# Refining a nanobody against a bacterial CarboxypepD_reg-like protein

The surface this nanobody covers is built mostly from strands and loops, with a patch of aromatic and aliphatic side chains alongside several acidic ones. It belongs to a bacterial CarboxypepD_reg-like domain-containing protein. All structures and outcomes here come from computer prediction, and none from laboratory measurement.

Target sequence: MRFKITFFISFFFCIFSAFGQRTLSGKTIDQFLESAIGITIFDKDTTKIGQSDLNGYFQIELPKETDTLIFAGVGYEWATIAVPKECKNLELVLFMASTYDFMSPKKVDRLRKKEFEKLSELHTQAFQKGIFKTEKPCAIRKFEPDFPELDKIRRQHKLTKKEIKTKFKELKIGDIIKVPTQTWSAYTNGTDFGCLITGMVIGKNKKKRGYNLIIKVTDNLCEKDKAIYNGNPVKIGDSITHNMKYFKIITE

Starting nanobody: QVQLVETGGGLVQAGGSLRLSCAASGSTSSVYSYGWFRQAPGKEREFVATIAAKLDFTYYADSVKGRFTISRDNGKNMVYLQMHSLKPEDTAIYYCAADKGRRLPTRPGYNYWGQGTQVTVSS

The predicted pose of the binder on its target:
Amino acid sequence: MRFKITFFISFFFCIFSAFGQRTLSGKTIDQFLESAIGITIFDKDTTKIGQSDLNGYFQIELPKETDTLIFAGVGYEWATIAVPKECKNLELVLFMASTYDFMSPKKVDRLRKKEFEKLSELHTQAFQKGIFKTEKPCAIRKFEPDFPELDKIRRQHKLTKKEIKTKFKELKIGDIIKVPTQTWSAYTNGTDFGCLITGMVIGKNKKKRGYNLIIKVTDNLCEKDKAIYNGNPVKIGDSITHNMKYFKIITE
Amino acid sequence: QVQLVETGGGLVQAGGSLRLSCAASGSTSSVYSYGWFRQAPGKEREFVATIAAKLDFTYYADSVKGRFTISRDNGKNMVYLQMHSLKPEDTAIYYCAADKGRRLPTRPGYNYWGQGTQVTVSS
Repeated sequence: MRFKITFFISFFFCIFSAFGQRTLSGKTIDQFLESAIGITIFDKDTTKIGQSDLNGYFQIELPKETDTLIFAGVGYEWATIAVPKECKNLELVLFMASTYDFMSPKKVDRLRKKEFEKLSELHTQAFQKGIFKTEKPCAIRKFEPDFPELDKIRRQHKLTKKEIKTKFKELKIGDIIKVPTQTWSAYTNGTDFGCLITGMVIGKNKKKRGYNLIIKVTDNLCEKDKAIYNGNPVKIGDSITHNMKYFKIITE
Repeated sequence: QVQLVETGGGLVQAGGSLRLSCAASGSTSSVYSYGWFRQAPGKEREFVATIAAKLDFTYYADSVKGRFTISRDNGKNMVYLQMHSLKPEDTAIYYCAADKGRRLPTRPGYNYWGQGTQVTVSS
């Protein structure tokens, strides 16, 4: 008799956890509504606390005060989830990562945001097909850009003609301002647009093409020696000419 | 802005070992993953290994699994590739890469790249 071993399911026993625990169950799927297998679950301290099974199901124990989980897998966009205390069944769609070769940072985040915006419809479809049990998501997810500095600069990009004229009149020689620049990218074909330099106003003029500030660079928030303005590298001590038409200055 | 500098390449006999190092500098707190890729003459750049910067998560190409180990030291902003049982087929320029996306890429879509270090395995 070769095998008399009764297999005991020894790993079904939950690990006894510290006081103040709660159980969270759920399911992970991809954007094609297929099970997302082998998704690893981490807490906010990056400790592994669980993994999805062959059918995309998971069950984990976590401290009652835990409010953040990270769902990660090879080939997926990771998800950081704010988990409400009352959430007991967390059903997630995880997007398979796309390649972004030869794309600008702006285009990458625009395309990623477009895919993320499908999340609500995908959840509804999963519920209608009986893949998810809950019609409304237990947690609200936010889009997280790869290049978050670009959104900050875009929001401050546009001034009206009146605002430009007013700020030009108000600025004095010696004033300290922040100006958006291009950043030298690690991509072979591009400069990145997502950082600020700090400079002192050393001159002002109005030409037929608009209101210009001559700025001596005093600090570089763009990583040292990587700032680019009008196609040229910029370093501390350089003078640049900024046309107020193109980028909003920051006086704070 | 992340700069990556590889070191530790060289000439080694088949069956030997090398350890590649990658020094990361700049905005490293925004990096989610590091990877090693290699390119032999006349071939496409090939995935070798990847490691999450902030999680205990690694992945290897089948051709190097069990022979190569990727690791990191976040305190020093270093990524390592320990290579054992080297074969002539491992001869290539090895590149370190870093990505700001919350993912573990296995294709050459990383945001930042080093200049590479040559590994030559003699038969």

Residues are numbered sequentially along each chain, without an antibody numbering scheme. At the start, the binder's CDR2 lies across the target's Phe42, Ala72 and Val74, while CDR3 reaches the acidic Glu77, Glu144 and Asp146. All three CDRs meet the target's Trp78. Each variant is compared with the baseline, the best design up to that point.

## 1. Position 100

Arginine in place of Lys100, in CDR3, is expected to help. The lysine only grazes the target's Asp146. Arginine hydrogen-bonds to that residue's backbone, rests against Phe147 and forms a salt bridge with Glu149, while the binder's Leu104 gains contact with the target's Val74. The charge is unchanged, so the benefit probably comes from arginine's longer reach and broad, hydrogen-bonding tip. This variant becomes the baseline.

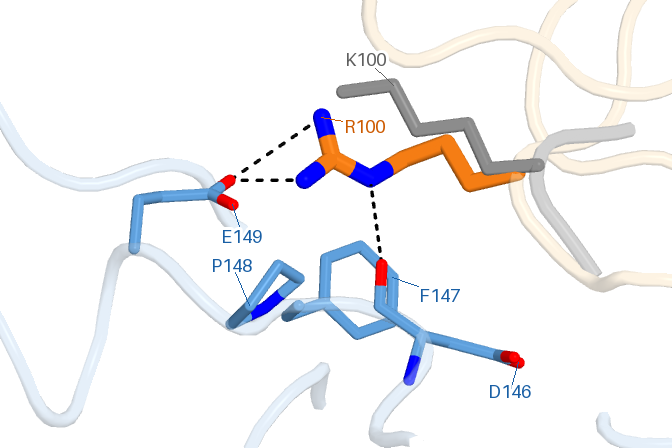
Arginine (orange) in place of Lys100 (gray), with the target's Asp146, Phe147 and Glu149 in blue. In every panel, a dashed line is a polar contact in that particular model; only those that persist from model to model count as bonds in the text.

## 2. Position 55

With arginine in place of Leu55, in CDR2, the modelled interface deteriorates sharply. Leucine nestles among the target's Phe42, Thr46, Ile70 and Trp78, whereas the variant cannot be placed reliably on the target. A long, charged side chain probably suits this largely nonpolar site poorly. Leu55 stays.

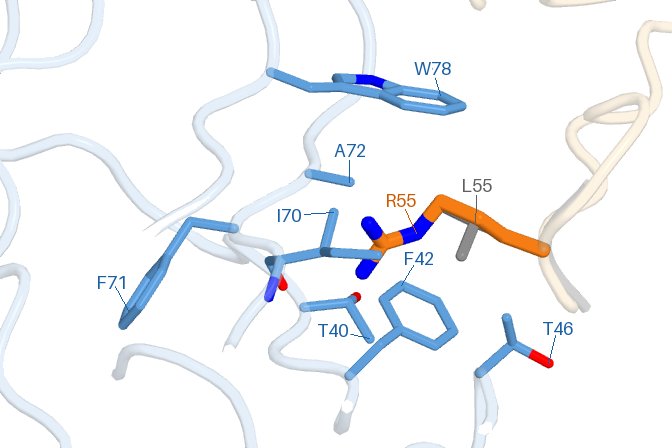
Arginine in place of Leu55, laid onto the baseline's pose, near the target's Phe42, Thr46, Ile70 and Trp78.

## 3. Position 59

Tryptophan in place of Tyr59, in CDR2, scores below the baseline. Either ring lies against the target's Val74. Elsewhere, the binder's Phe57 picks up the target's Thr40, and the binder's Leu104 loses Val74. The larger ring may disturb its neighbours without finding a new partner of its own. Tyrosine is kept.

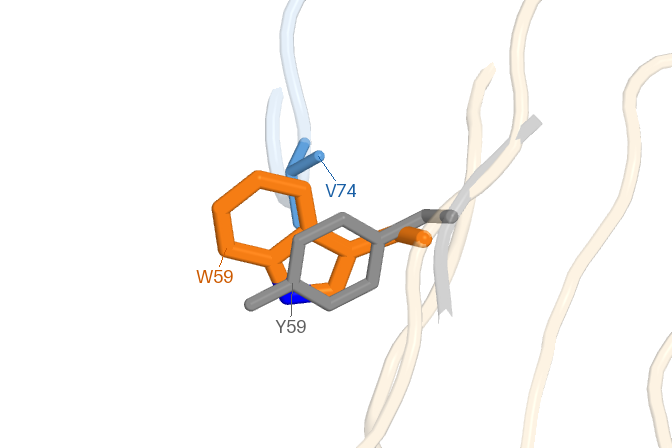
Tryptophan in place of Tyr59, beside the target's Val74.

## 4. Positions 100 and 102

Asparagine in place of Arg100 and leucine in place of Arg102, both in CDR3, are expected to hurt badly. In the baseline, Arg100 pairs with the target's Glu149, while Arg102 pairs with Glu144 and lies along Trp78, backbone bonded to backbone. The variant has no dependable binding position. Removing two positive charges from an acidic surface is a plausible cause, though their shares cannot be separated here. Both arginines remain.

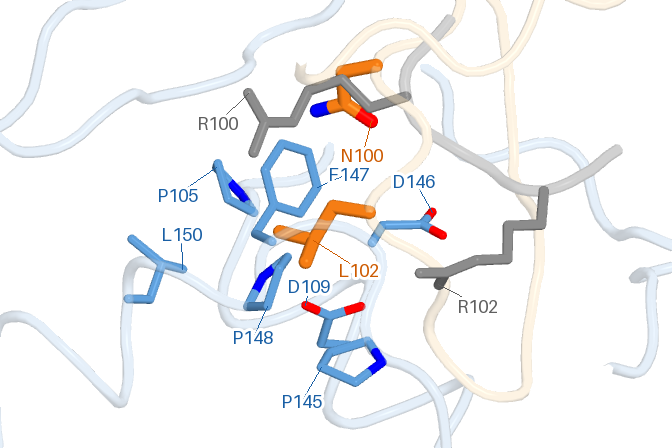
Asparagine in place of Arg100 and leucine in place of Arg102, overlaid on the baseline's pose near the target's Asp146 and Phe147.

## 5. Positions 57 and 108

Leucine in place of Phe57 in CDR2, together with glycine in place of Pro108 in CDR3, improves the modelled interface. Phenylalanine covers the target's Phe42, Ala72, Gly73 and Val74, and leucine keeps only the first two. Position 108 merely brushes the target's Asp101 either way, and the binder's Gln1 gains contact with the target's Ser185.

These contacts do not readily explain the gain. Leucine may fit more comfortably, or glycine may let CDR3 relax, but neither is tested alone. Both enter the baseline.

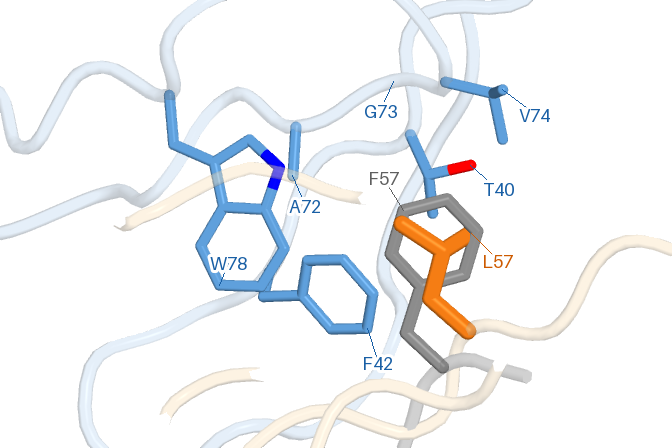
Leucine in place of Phe57, with the target's Phe42, Ala72, Gly73 and Val74.

## 6. Position 102

Leucine in place of Arg102, this time alone, scores far below the baseline. The CDR3 arginine lies on the target's Trp78 and makes a salt bridge with Glu144; with leucine, the prediction settles on no clear arrangement. Leucine could in principle keep the backbone hydrogen bond and some nonpolar contact, so the loss points to arginine's charge and length. It may also account for much of the drop in variant 4. Arg102 stays.

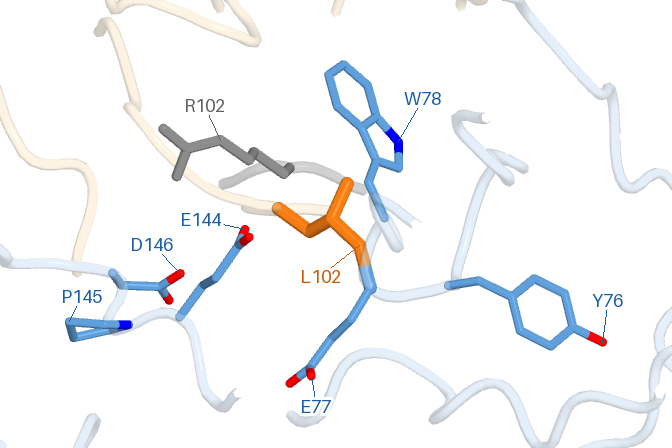
Leucine in place of Arg102, near the target's Trp78 and Glu144.

## 7. Position 55

Isoleucine in place of Leu55, in CDR2, is expected to hurt. It keeps the target's Phe42, Thr46 and Trp78 but misses Ile70, and the binder's Gln1 leaves Ser185. The two side chains are equal in size and both nonpolar, but isoleucine branches closer to the backbone, which suggests that shape matters here too. Leucine is retained.

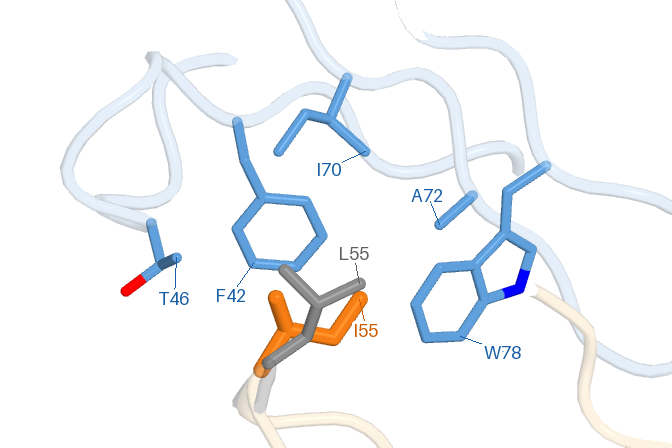
Isoleucine in place of Leu55, among the target's Phe42, Thr46, Ile70 and Trp78.

## 8. Position 104

The modelled interface deteriorates with isoleucine in place of Leu104, in CDR3. Leucine touches both Val74 and Trp78 of the target. Isoleucine keeps Val74 and adds a backbone hydrogen bond with Gly75, but loses Trp78. The binder's Ala52 also leaves that tryptophan as its Tyr32 moves against it. The new bond apparently does not make up for the rearranged packing, and Leu104 stays.

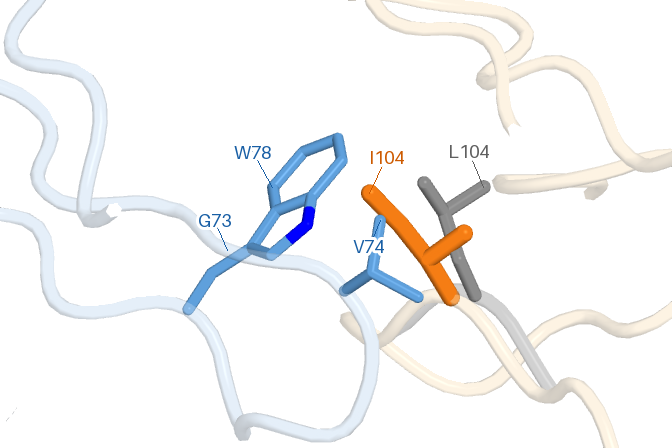
Isoleucine in place of Leu104, beside the target's Val74 and Trp78.

## 9. Positions 27 and 102

Aspartate in place of Ser27 in CDR1, with tyrosine in place of Arg102 in CDR3, scores far below the baseline. No trustworthy model of the complex emerges. Ser27 has no lasting contact to lose, and tyrosine cannot reproduce the salt bridge to the target's Glu144. Given variant 6, position 102 is the likelier cause, although the added negative charge may contribute. Neither replacement is kept.

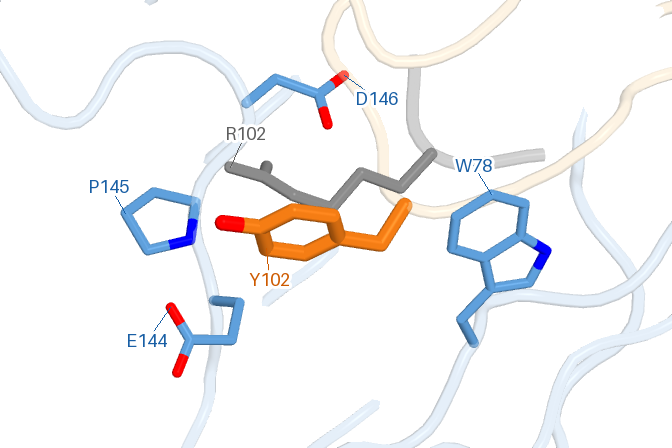
Tyrosine in place of Arg102, near the target's Trp78 and Glu144.

## 10. Position 57

Valine in place of Leu57, in CDR2, is expected to hurt. Leucine spans the target's Phe42 and Ala72, while valine reaches only Phe42. The binder's Arg103 also loses the target's Tyr100, and its Gln1 loses Ser185. Valine seems too short for this site, so shrinking the side chain beyond leucine brings no benefit. The baseline stands.

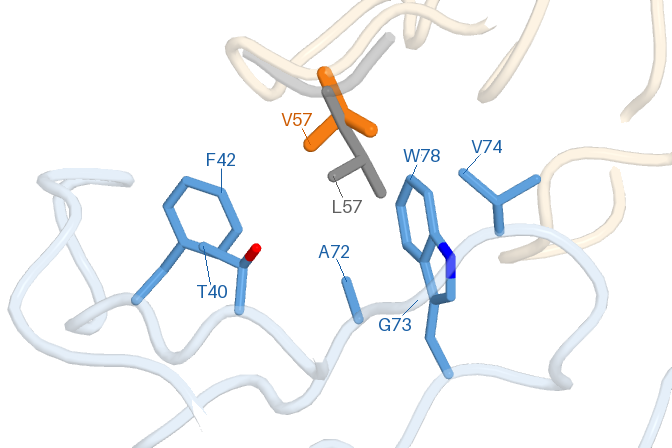
Valine in place of Leu57, with the target's Phe42 and Ala72.

## 11. Positions 57 and 108

With lysine in place of Leu57 in CDR2 and leucine in place of Gly108 in CDR3, the modelled interface deteriorates severely. The binder's placement becomes uncertain. Lysine would bring a charge to the target's nonpolar Phe42 and Ala72, and leucine would add bulk where glycine just skims Asp101. Either could be responsible, and both are dropped.

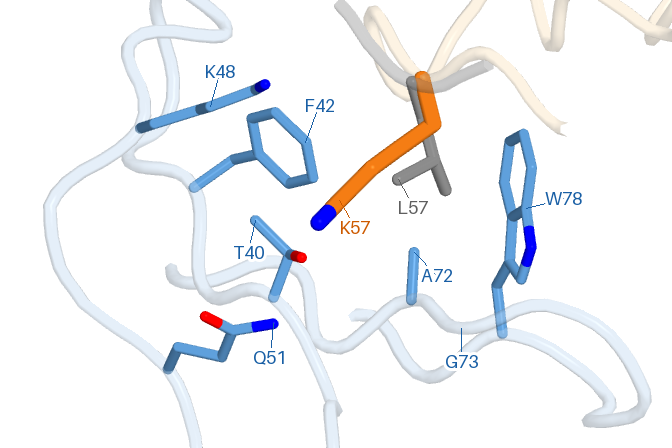
Lysine in place of Leu57, laid onto the baseline's pose, near the target's Phe42 and Ala72.

## 12. Positions 103 and 108

Valine in place of Arg103 and lysine in place of Gly108, both in CDR3, score far below the baseline. Arg103 forms salt bridges with the target's Glu77 and Asp146 and touches its Tyr100, despite the like charge of the target's Arg112 nearby. Valine only rests against Tyr76 and Glu77, and lysine finds no regular partner.

The binder shifts, and its Gly109 loses a backbone hydrogen bond to the target's Asp101. Both the missing salt bridges and a distorted loop are plausible causes. The baseline is unchanged.

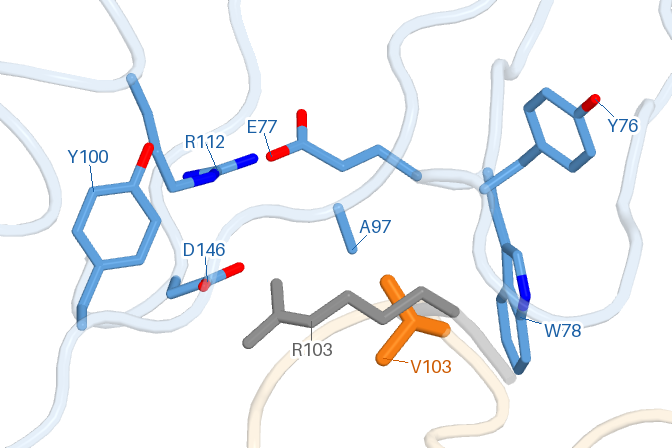
Valine in place of Arg103, among the target's Tyr76, Glu77, Tyr100 and Asp146.

## 13. Position 112

Isoleucine in place of the binder's Tyr112, at the end of CDR3, scores about level with the baseline. Tyrosine touches the target's Asn189, and isoleucine makes no consistent contact. The binder's Arg100 also loses its hydrogen bond to the target's Asp146, and its Gln1 leaves Ser185. Evidently not every modelled contact carries much weight. With nothing gained, tyrosine stays.

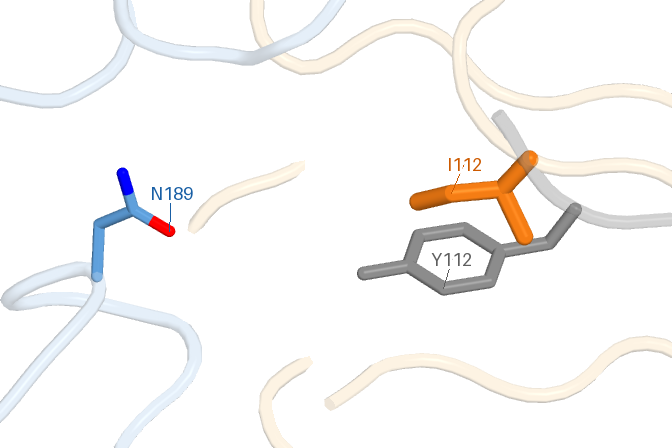
Isoleucine in place of Tyr112, near the target's Asn189.

## 14. Positions 56 and 57

Glutamine in place of Asp56 and asparagine in place of Leu57, neighbours in CDR2, are expected to hurt greatly. In the baseline, Asp56 holds the target's Lys48 through a salt bridge and a backbone hydrogen bond, and Leu57 covers Phe42 and Ala72. The variant cannot be positioned with confidence. It both removes a charge pair and puts a polar group on a nonpolar patch, so the cause is unresolved. Neither replacement goes forward.

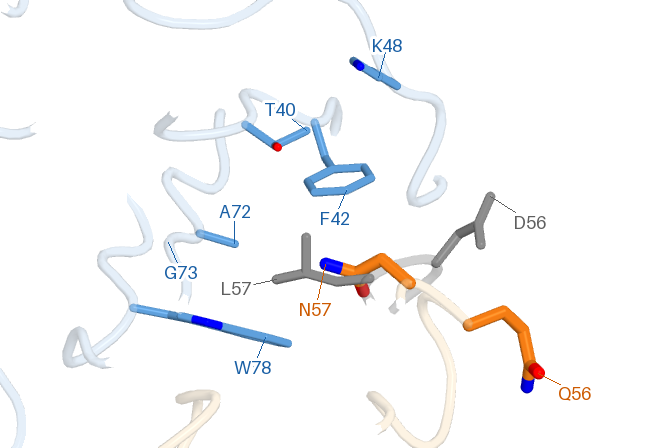
Glutamine in place of Asp56 and asparagine in place of Leu57, with the target's Phe42, Lys48 and Ala72.

## 15. Positions 27 and 54

Asparagine in place of Ser27 in CDR1, with phenylalanine in place of Lys54 in CDR2, is expected to make little difference. Position 27 remains without a stable contact, and position 54 only grazes the target's Thr46 with either side chain. The binder's Gln1 loses Ser185. Both replaced positions seem too peripheral to matter much, and the baseline is kept.

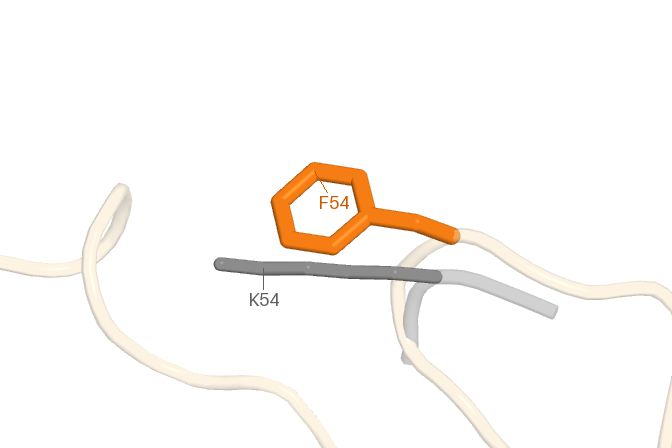
Phenylalanine in place of Lys54, with no target residue close enough to be drawn.

## 16. Position 32

Lysine in place of Tyr32, in CDR1, scores above the baseline. Both side chains make only glancing contact with the target's Trp78. However, the binder's Arg102 regains a hydrogen bond to the target's Thr80, present in the starting design, while its Gln1 loses Ser185. The effect may be indirect, with Arg102 settling better or the extra positive charge suiting the acidic surface. Lysine is carried forward.

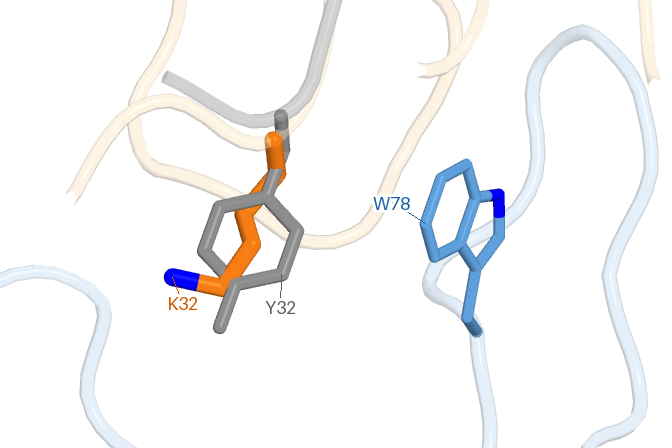
Lysine in place of Tyr32, beside the target's Trp78.

## What this target wants from a binder

The best design overall is variant 16, which differs from the starting nanobody by Lys32, Leu57, Arg100 and Gly108. It scores far above the start, although its predicted interface is only moderately confident.

Final nanobody: QVQLVETGGGLVQAGGSLRLSCAASGSTSSVKSYGWFRQAPGKEREFVATIAAKLDLTYYADSVKGRFTISRDNGKNMVYLQMHSLKPEDTAIYYCAADRGRRLPTRGGYNYWGQGTQVTVSS

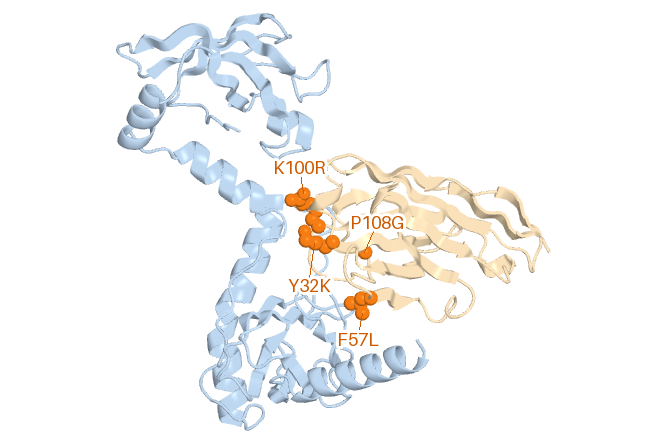
The final complex, with the target in pale blue, the binder in pale orange and the side chains that differ from the start as orange spheres.

The predictions favor arginines in CDR3 facing the target's acids: the binder's Arg100 pairs with Glu149, Arg102 with Glu144, and Arg103 with Glu77 and Asp146. Positions 100 and 102 are supported by single replacements, and position 103 only by a double one. The target's Asp101 is held by the binder's framework Arg45 and the backbone of its Gly109.

On the nonpolar patch around the target's Phe42, Ala72, Val74 and Trp78, the predictions favor leucine at binder positions 55, 57 and 104, and tyrosine over tryptophan at 59. Lysine is preferred to tyrosine at 32, while positions 27, 54 and 112 appear more tolerant.

The models argue against removing the CDR3 arginines, exchanging the leucines for isoleucine or valine, and putting charged or polar groups on the nonpolar patch. On the weaker evidence of paired replacements, they also favor keeping the binder's Asp56 opposite the target's Lys48 and avoiding large side chains at binder position 108.